Student: The target is penicillinase repressor: MKKIPRTELEIMKFIWSKKDKVSTKEVANHMEKVLGWKLSTTSKTLSRLVKKEFLVTERIGKQSYYTSTVEEDDYLKFETKDFFNYLHGKSLKSIISTLEESDEITNEDLDDLEKWIKNR

The starting binder is: QELKDSKGMSKRERIANIFDVVMNAKDAVQFMIDLLRKSPKIRDVILRHFKSEGHDSAVRFLELVAQ

Folding the sequences together gives this model.
């Protein structure tokens, strides 16, 4: 599985929100609304997602339809593993310092989190 | 990994203990997702940190979890 850029992820989030396959027209309408894309840009981006094996396409009549082959939760877990590489190799101490220095994180917040962890 | 008793711990020690438990759990990947969803405050502080540092991959991950 590969990381995809934010624009491709926007298409995937739209498709994941649907219970069934999604037409090119539906995706294009969504991408026009959220990013102002022309149909040609949406079509090229859909083709890239098919090549990356995030989508499969089928033609039904005059329309092309897309179904995700990657579940949203599986993609999130994939991205979480990459985030762990940041934590283990490079950033954990600085993150802990940033959280320590933050006035937003109170002792009550930590109490609630510690209780949640104990009950998990 | 069990959470250590926090009595007498500094704020830094409590935060480190929480992350140690989460990152060393058998289900650490799901546990991290659950933690970041449970505490939007922690998620948002970390997000701002990575934005200021220019760590695009980490920012993208935290935005995905924030949905």
């Amino acid at each position: 599985m590969k990381k995809i850029p934010r624009t491709e992820l926007e298409i995937m989030k739209f498709i994941w929100s649907k219970k069934d396959k999604v037409s090119t027209k539906e995706v294009a309408n969504h991408m026009e609304k959220v990013l102002g894309w022309k149909l040609s840009t949406t079509s090229k981006t859909l083709s890239r997602l098919v090549k990356k094996e995030f989508l499969v396409t089928e033609r039904i009549g005059k329309q092309s339809y897309y179904t995700s082959t990657v579940e949203e939760d599986d993609y999130l877990k994939f991205e979480t593993k990459d985030f762990f590489n940041y934590l283990h190799g490079k950033s954990l101490k600085s993150i802990i310092s940033t959280l320590e220095e933050s006035d937003e994180i109170t002792n009550e917040d930590l109490d609630d989190l510690e209780k949640w962890i104990k009950n998990r | 990994q069990e959470l250590k008793d926090s009595k007498g711990m500094s704020k830094r020690e409590r935060i480190a203990n929480i992350f140690d438990v989460v990152m060393n759990a058998k289900d650490a990947v799901q546990f991290m997702i659950d933690l970041l969803r449970k505490s939007p405050k922690i998620r948002d502080v970390i997000l701002r940190h990575f934005k200021s540092e220019g760590h695009d991959s980490a920012v993208r991950f935290l935005e995905l979890v924030a949905q």

Tutor: Every structure and change in binding discussed here is a computed prediction, not a measurement.

Student: What does swapping binder serine 57 to aspartate do?

Tutor: Predicted affinity holds steady. Serine only grazes target Lys3, whereas aspartate forms a salt bridge with it, for no evident benefit. The starting design remains the current lead.

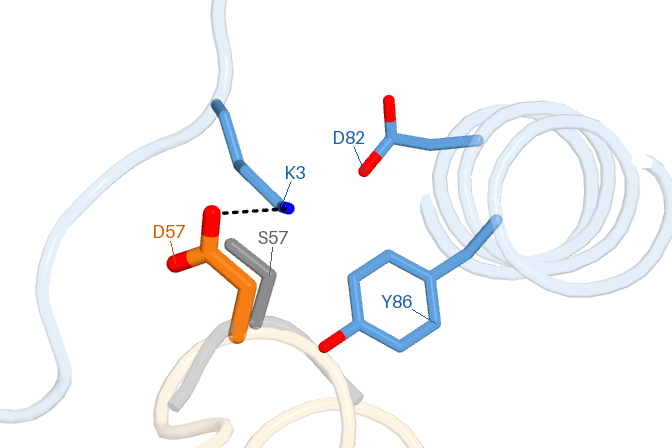
Serine 57 to aspartate, with the old side chain gray, the new one orange, and target Lys3, Asp82 and Tyr86 blue. In every panel, a dashed line is a polar contact in that particular model; the text goes by what most predictions agree on, which may be fewer bonds.

Student: And isoleucine 15 to leucine, in the binder's first helix?

Tutor: It is expected to make little difference, so isoleucine stays. Leucine loses target Ile96 but still meets Leu99, Glu100 and Leu110, suggesting that either hydrophobic shape suits this patch.

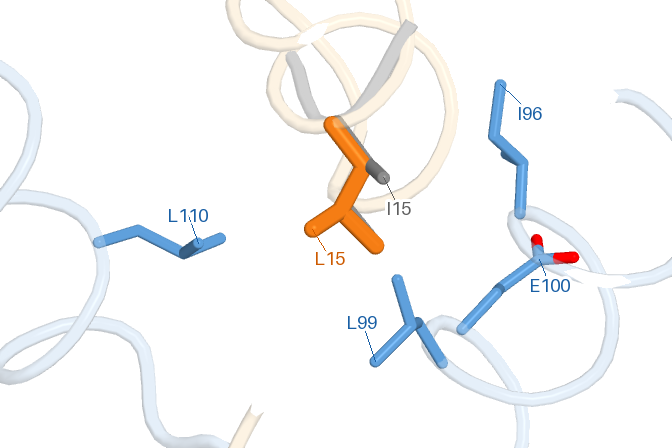
Isoleucine 15 to leucine, beside target Ile96, Leu99, Glu100 and Leu110.

Student: What about phenylalanine 31 to glutamine together with phenylalanine 50 to leucine?

Tutor: This variant is predicted to bind about as well, and neither swap is kept. In helix 2, Gln31 gives up target Trp116 and Ile117 but hydrogen-bonds to Arg120. In helix 3, Leu50 trades target Phe83, Ser91 and Ile95 for Tyr86. Neither binder ring seems indispensable.

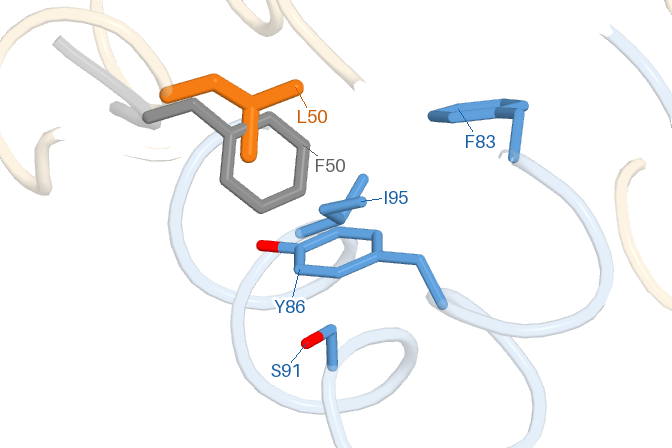
Phenylalanine 50 to leucine, with target Phe83, Tyr86, Ser91 and Ile95.

Student: How does valine 29 to proline fare?

Tutor: Predicted affinity rises, making this the current lead. Proline keeps valine's contacts with target Lys77 and Thr80 and exchanges Lys81 for Phe84. It sits near the start of helix 2, where proline's rigid backbone is usually tolerated, and resting its ring against an aromatic side chain may help.

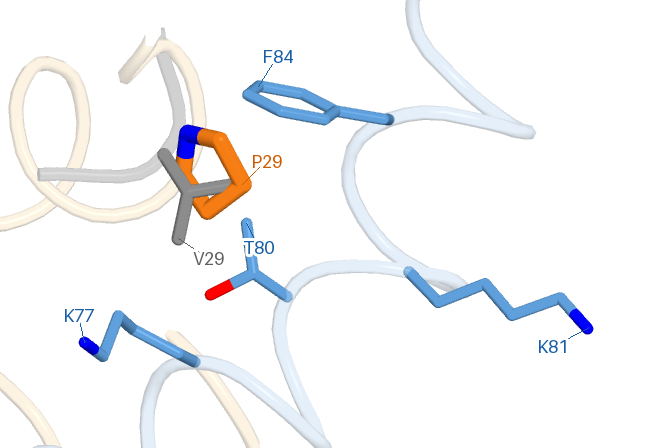
Valine 29 to proline, near target Lys77, Thr80, Lys81 and Phe84.

Student: Suppose a variant combines alanine 28 to leucine with phenylalanine 31 to lysine.

Tutor: That pair is expected to hurt and is dropped. Leu28 touches target Phe84, as alanine does. Lys31 keeps target Trp116, loses Ile117 and brings a positive charge near Arg120, whose salt bridges to binder Asp27 and Asp34 disappear. Repulsion is plausible, but the two swaps' effects cannot be separated.

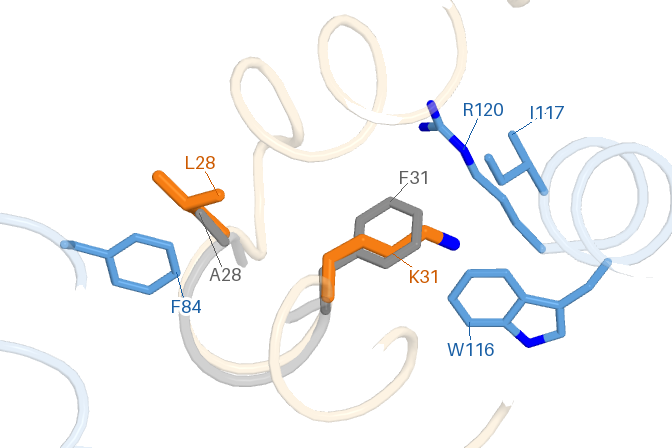
Phenylalanine 31 to lysine and alanine 28 to leucine, with target Phe84, Trp116, Ile117 and Arg120.

Student: What about leucine 3 to tyrosine, in the binder's opening loop?

Tutor: Predicted binding matches the current lead, so leucine remains. Both residues lie against target Glu114 and Ile117. Tyrosine adds a hydrogen bond to Glu114 but lets go of Lys118, perhaps an even trade.

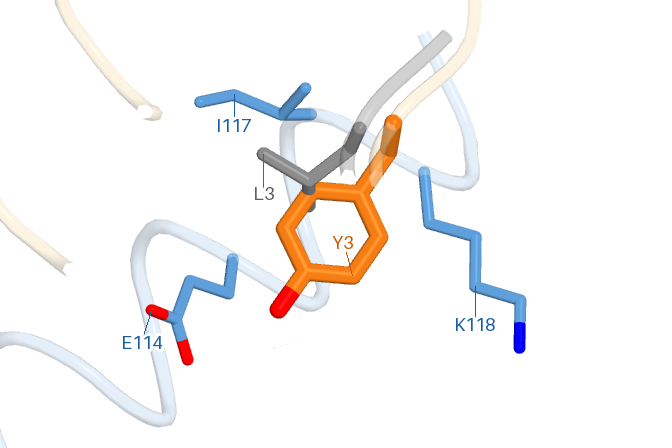
Leucine 3 to tyrosine, alongside target Glu114, Ile117 and Lys118.

Student: And arginine 12 to lysine, in helix 1?

Tutor: Predicted affinity hardly moves, and arginine stays. Lysine still leans on target Ile96 and Glu100 but lacks the hydrogen bond to Ser97 and the salt bridge to Glu100. Those polar links apparently add little.

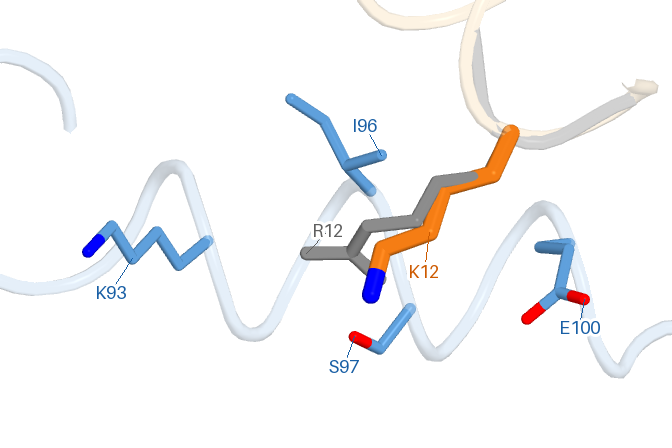
Arginine 12 to lysine, facing target Ile96, Ser97 and Glu100.

Student: Next door, what does lysine 11 to arginine do?

Tutor: It is expected to be neutral and is not adopted. Lysine already hydrogen-bonds to the target backbone at Glu100, Ser102 and Ile105. Arginine also reaches the Leu99 backbone and Asn107, but new hydrogen bonds may merely replace those made with water.

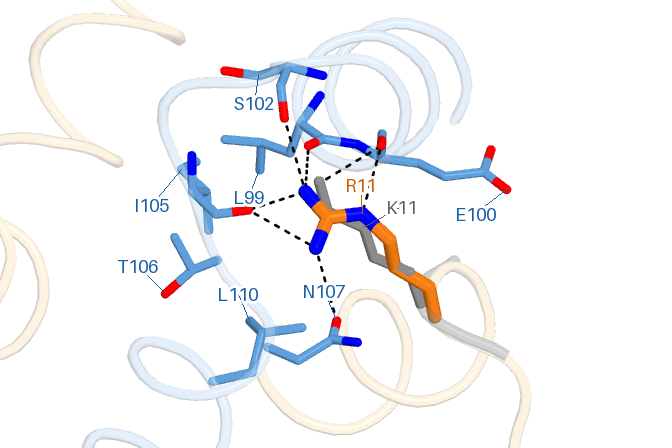
Lysine 11 to arginine, among target Leu99, Glu100, Ser102, Ile105 and Asn107.

Student: How about phenylalanine 31 to aspartate?

Tutor: Predicted affinity stays level, and the current lead stands. Aspartate abandons target Trp116 and Ile117 and forms a salt bridge with Arg120, while binder Asp27 and Asp34 lose theirs to that arginine. Those bridges also vanish in the Lys31 variant, so their loss alone is unlikely to explain its decline.

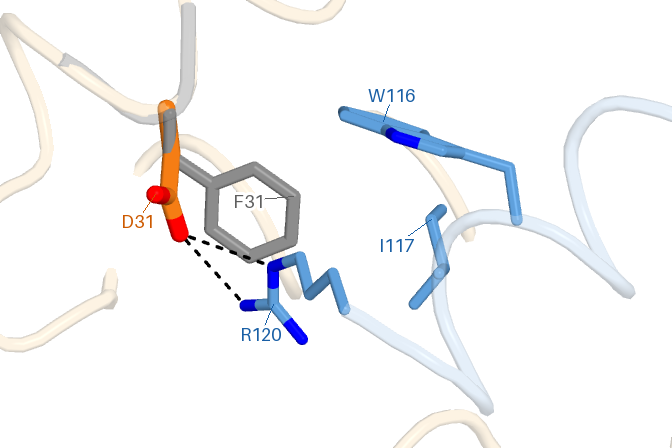
Phenylalanine 31 to aspartate, beside target Trp116, Ile117 and Arg120.

Student: And arginine 12 to tyrosine with phenylalanine 31 to isoleucine?

Tutor: The pair is predicted to bind much like the current lead and is set aside. Tyr12 lies along target Ile96, Ser97 and Glu100 without arginine's polar bonds, and Ile31 retains only target Arg120. Both positions look fairly permissive.

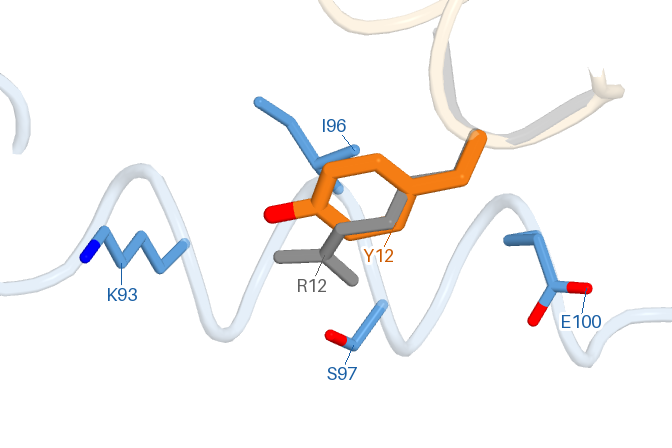
Arginine 12 to tyrosine, near target Ile96, Ser97 and Glu100.

Student: What happens with arginine 48 to lysine, in helix 3?

Tutor: No real change in affinity is predicted, so arginine is retained. Its salt bridge to target Glu104 goes, and lysine finds no lasting partner, which suggests the bridge is dispensable.

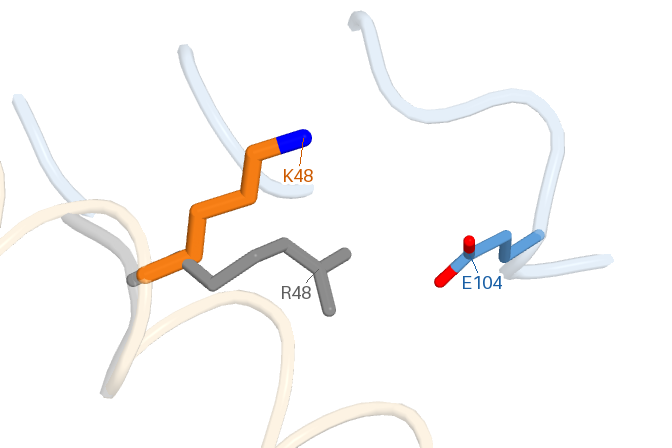
Arginine 48 to lysine, with target Glu104.

Student: What about phenylalanine 61 to tyrosine, in helix 4?

Tutor: This variant is predicted to bind better and becomes the current lead, carrying Pro29 along. The ring still nestles against target Glu79, Thr80 and Phe83, and its new hydroxyl hydrogen-bonds to Thr80. Binder Met32 and Ile33 also gain contact with that threonine. The benefit probably comes from adding a polar bond while preserving the aromatic fit.

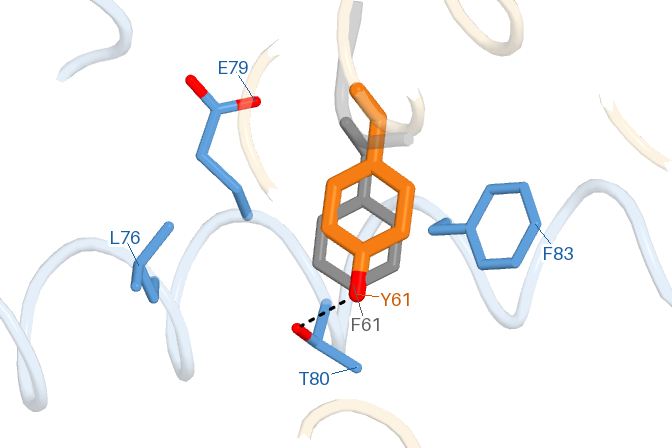
Phenylalanine 61 to tyrosine, amid target Leu76, Glu79, Thr80 and Phe83.

Student: And methionine 23 to phenylalanine, in helix 1?

Tutor: Predicted affinity falls, so methionine stays. In the current lead it touches only target Leu87, while phenylalanine also reaches Phe84, His88 and Leu92. These added contacts do not explain the decline, though a rigid ring may fit less comfortably than a flexible chain.

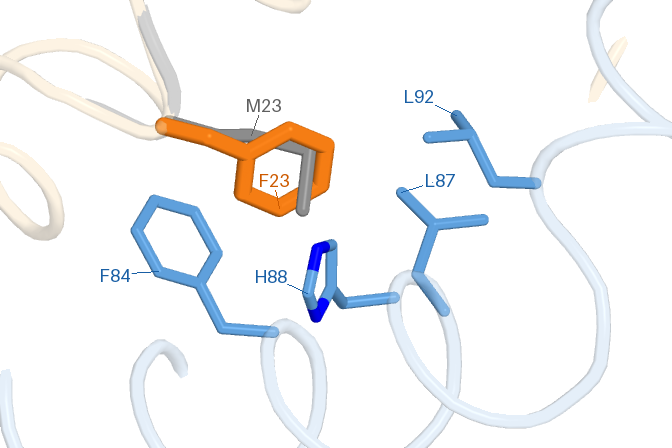
Methionine 23 to phenylalanine, with target Phe84, Leu87, His88 and Leu92.

Student: What comes of proline 29 to valine combined with serine 57 to aspartate?

Tutor: Together they are expected to help, and both join Tyr61 in the current lead. Restored Val29 loses target Phe84 but keeps Lys77, Thr80 and Lys81. Asp57 leaves target Tyr86 for a salt bridge with Lys3. Nearby, binder Asp56 pairs with target Arg6, and binder Arg60 meets target Pro5 and Leu9.

Closer engagement of the target's N-terminus may contribute. Yet without Tyr61, Asp57 is neutral and proline beats valine, so context seems to matter and neither swap can take the credit alone.

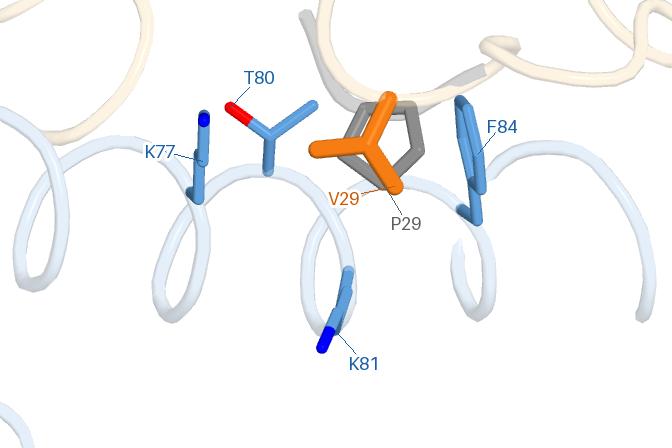
Proline 29 to valine, near target Lys77, Thr80, Lys81 and Phe84.

Student: How does glutamine 30 to aspartate fare, in helix 2?

Tutor: Predicted affinity is essentially unchanged, and glutamine remains. It only brushes target Lys77 and Arg120, while aspartate makes a salt bridge to Lys77. The cost of stripping water from the charges may offset their attraction.

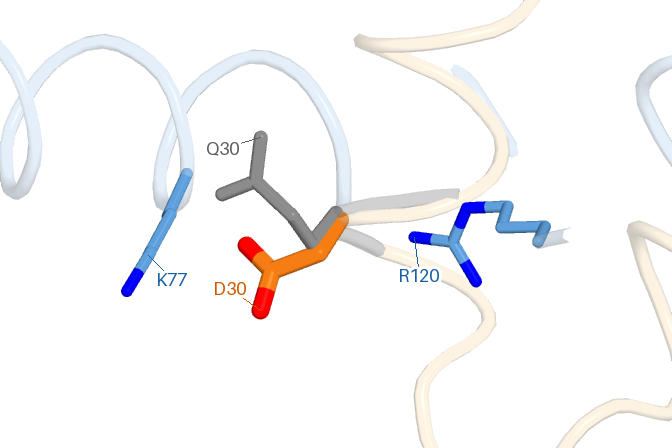
Glutamine 30 to aspartate, with target Lys77 and Arg120.

Student: And phenylalanine 50 to arginine?

Tutor: That variant is predicted to bind worse and is discarded. Phenylalanine sits among target Phe83, Tyr86, Ser91 and Ile95, whereas arginine hydrogen-bonds to Tyr86 and Ser94. Since leucine is tolerated in the earlier pair despite shedding contacts, the likelier problem is placing a charge in a largely hydrophobic patch.

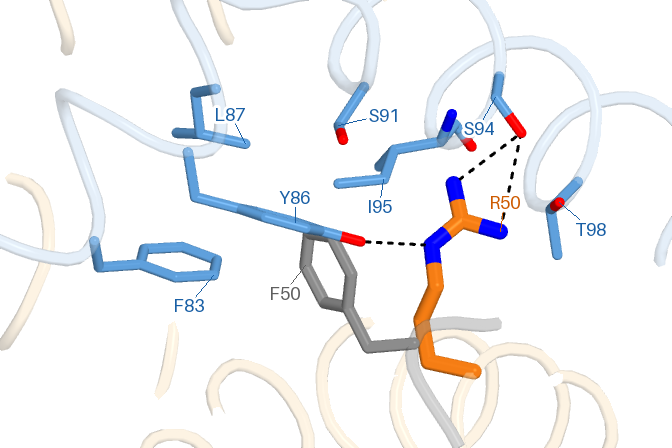
Phenylalanine 50 to arginine, among target Phe83, Tyr86, Ser91, Ser94 and Ile95.

Student: What about aspartate 27 to serine, in the loop before helix 2?

Tutor: It is expected neither to help nor to hurt, so aspartate stays. The salt bridge with target Arg120 dwindles to a glancing touch. Binder Asp34 settles against that arginine, possibly compensating.

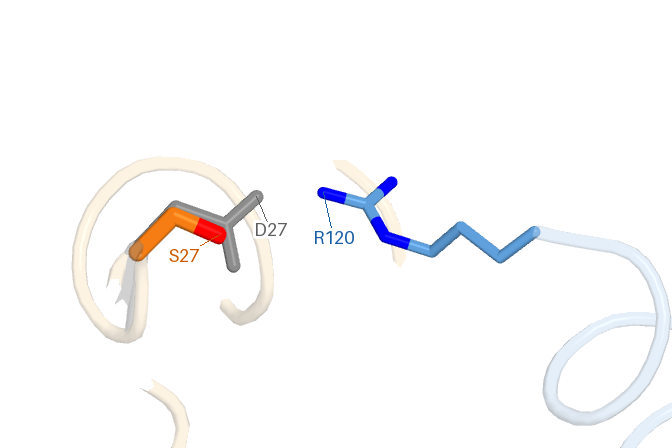
Aspartate 27 to serine, beside target Arg120.

Student: And arginine 14 to glutamate with arginine 37 to lysine?

Tutor: Predicted binding is about the same, and neither is carried forward. In helix 1, Glu14 loses contact with target Leu110 and replaces salt bridges to Asp111 and Glu114 with neighboring like charges. In helix 2, either residue at 37 only skims target Leu76. The contacts do not explain why the charge reversal is tolerated.

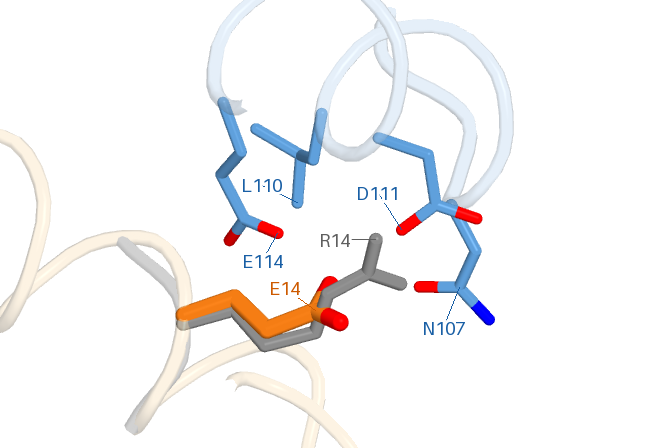
Arginine 14 to glutamate, facing target Leu110, Asp111 and Glu114.

Student: Which design comes out best overall?

Tutor: The one carrying serine 57 to aspartate and phenylalanine 61 to tyrosine, with valine back at 29. It is predicted to bind far better than the start, with a confidently modelled interface. Its sequence is: QELKDSKGMSKRERIANIFDVVMNAKDAVQFMIDLLRKSPKIRDVILRHFKSEGHDDAVRYLELVAQ

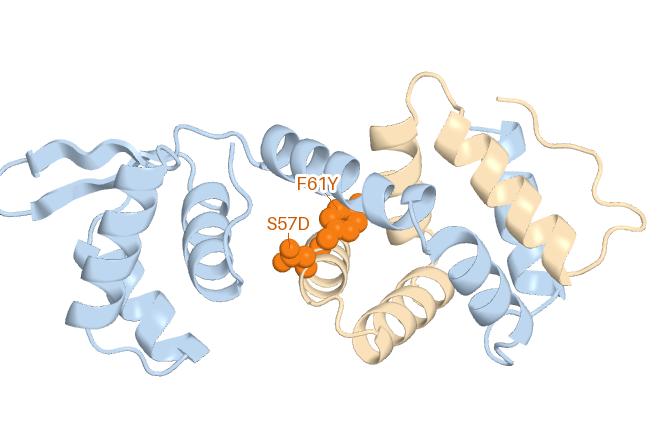
The final complex, with the target pale blue, the binder pale orange, and binder Asp57 and Tyr61 as orange spheres.

Student: So what does this target want from a binder?

Tutor: The predictions favor a broad hydrophobic face with a few well-placed polar groups. Binder Ile15, Phe19, Ile42, Val45 and Ile46 surround target Leu99, although only position 15 is varied here. Along the target helix bearing Thr80, Phe83 and Leu87, they favor tyrosine at binder position 61 for its ring and hydroxyl, a nonpolar residue at 50, and flexible methionine at 23. Alongside Tyr61, they prefer valine at 29 combined with aspartate at 57, facing the target's basic N-terminus.

They disfavor arginine at 50, phenylalanine at 23, and leucine at 28 paired with lysine at 31. Otherwise, binder positions 12 and 31 accept varied chemistry, and gaining or losing a lone salt bridge generally leaves predicted affinity where it is.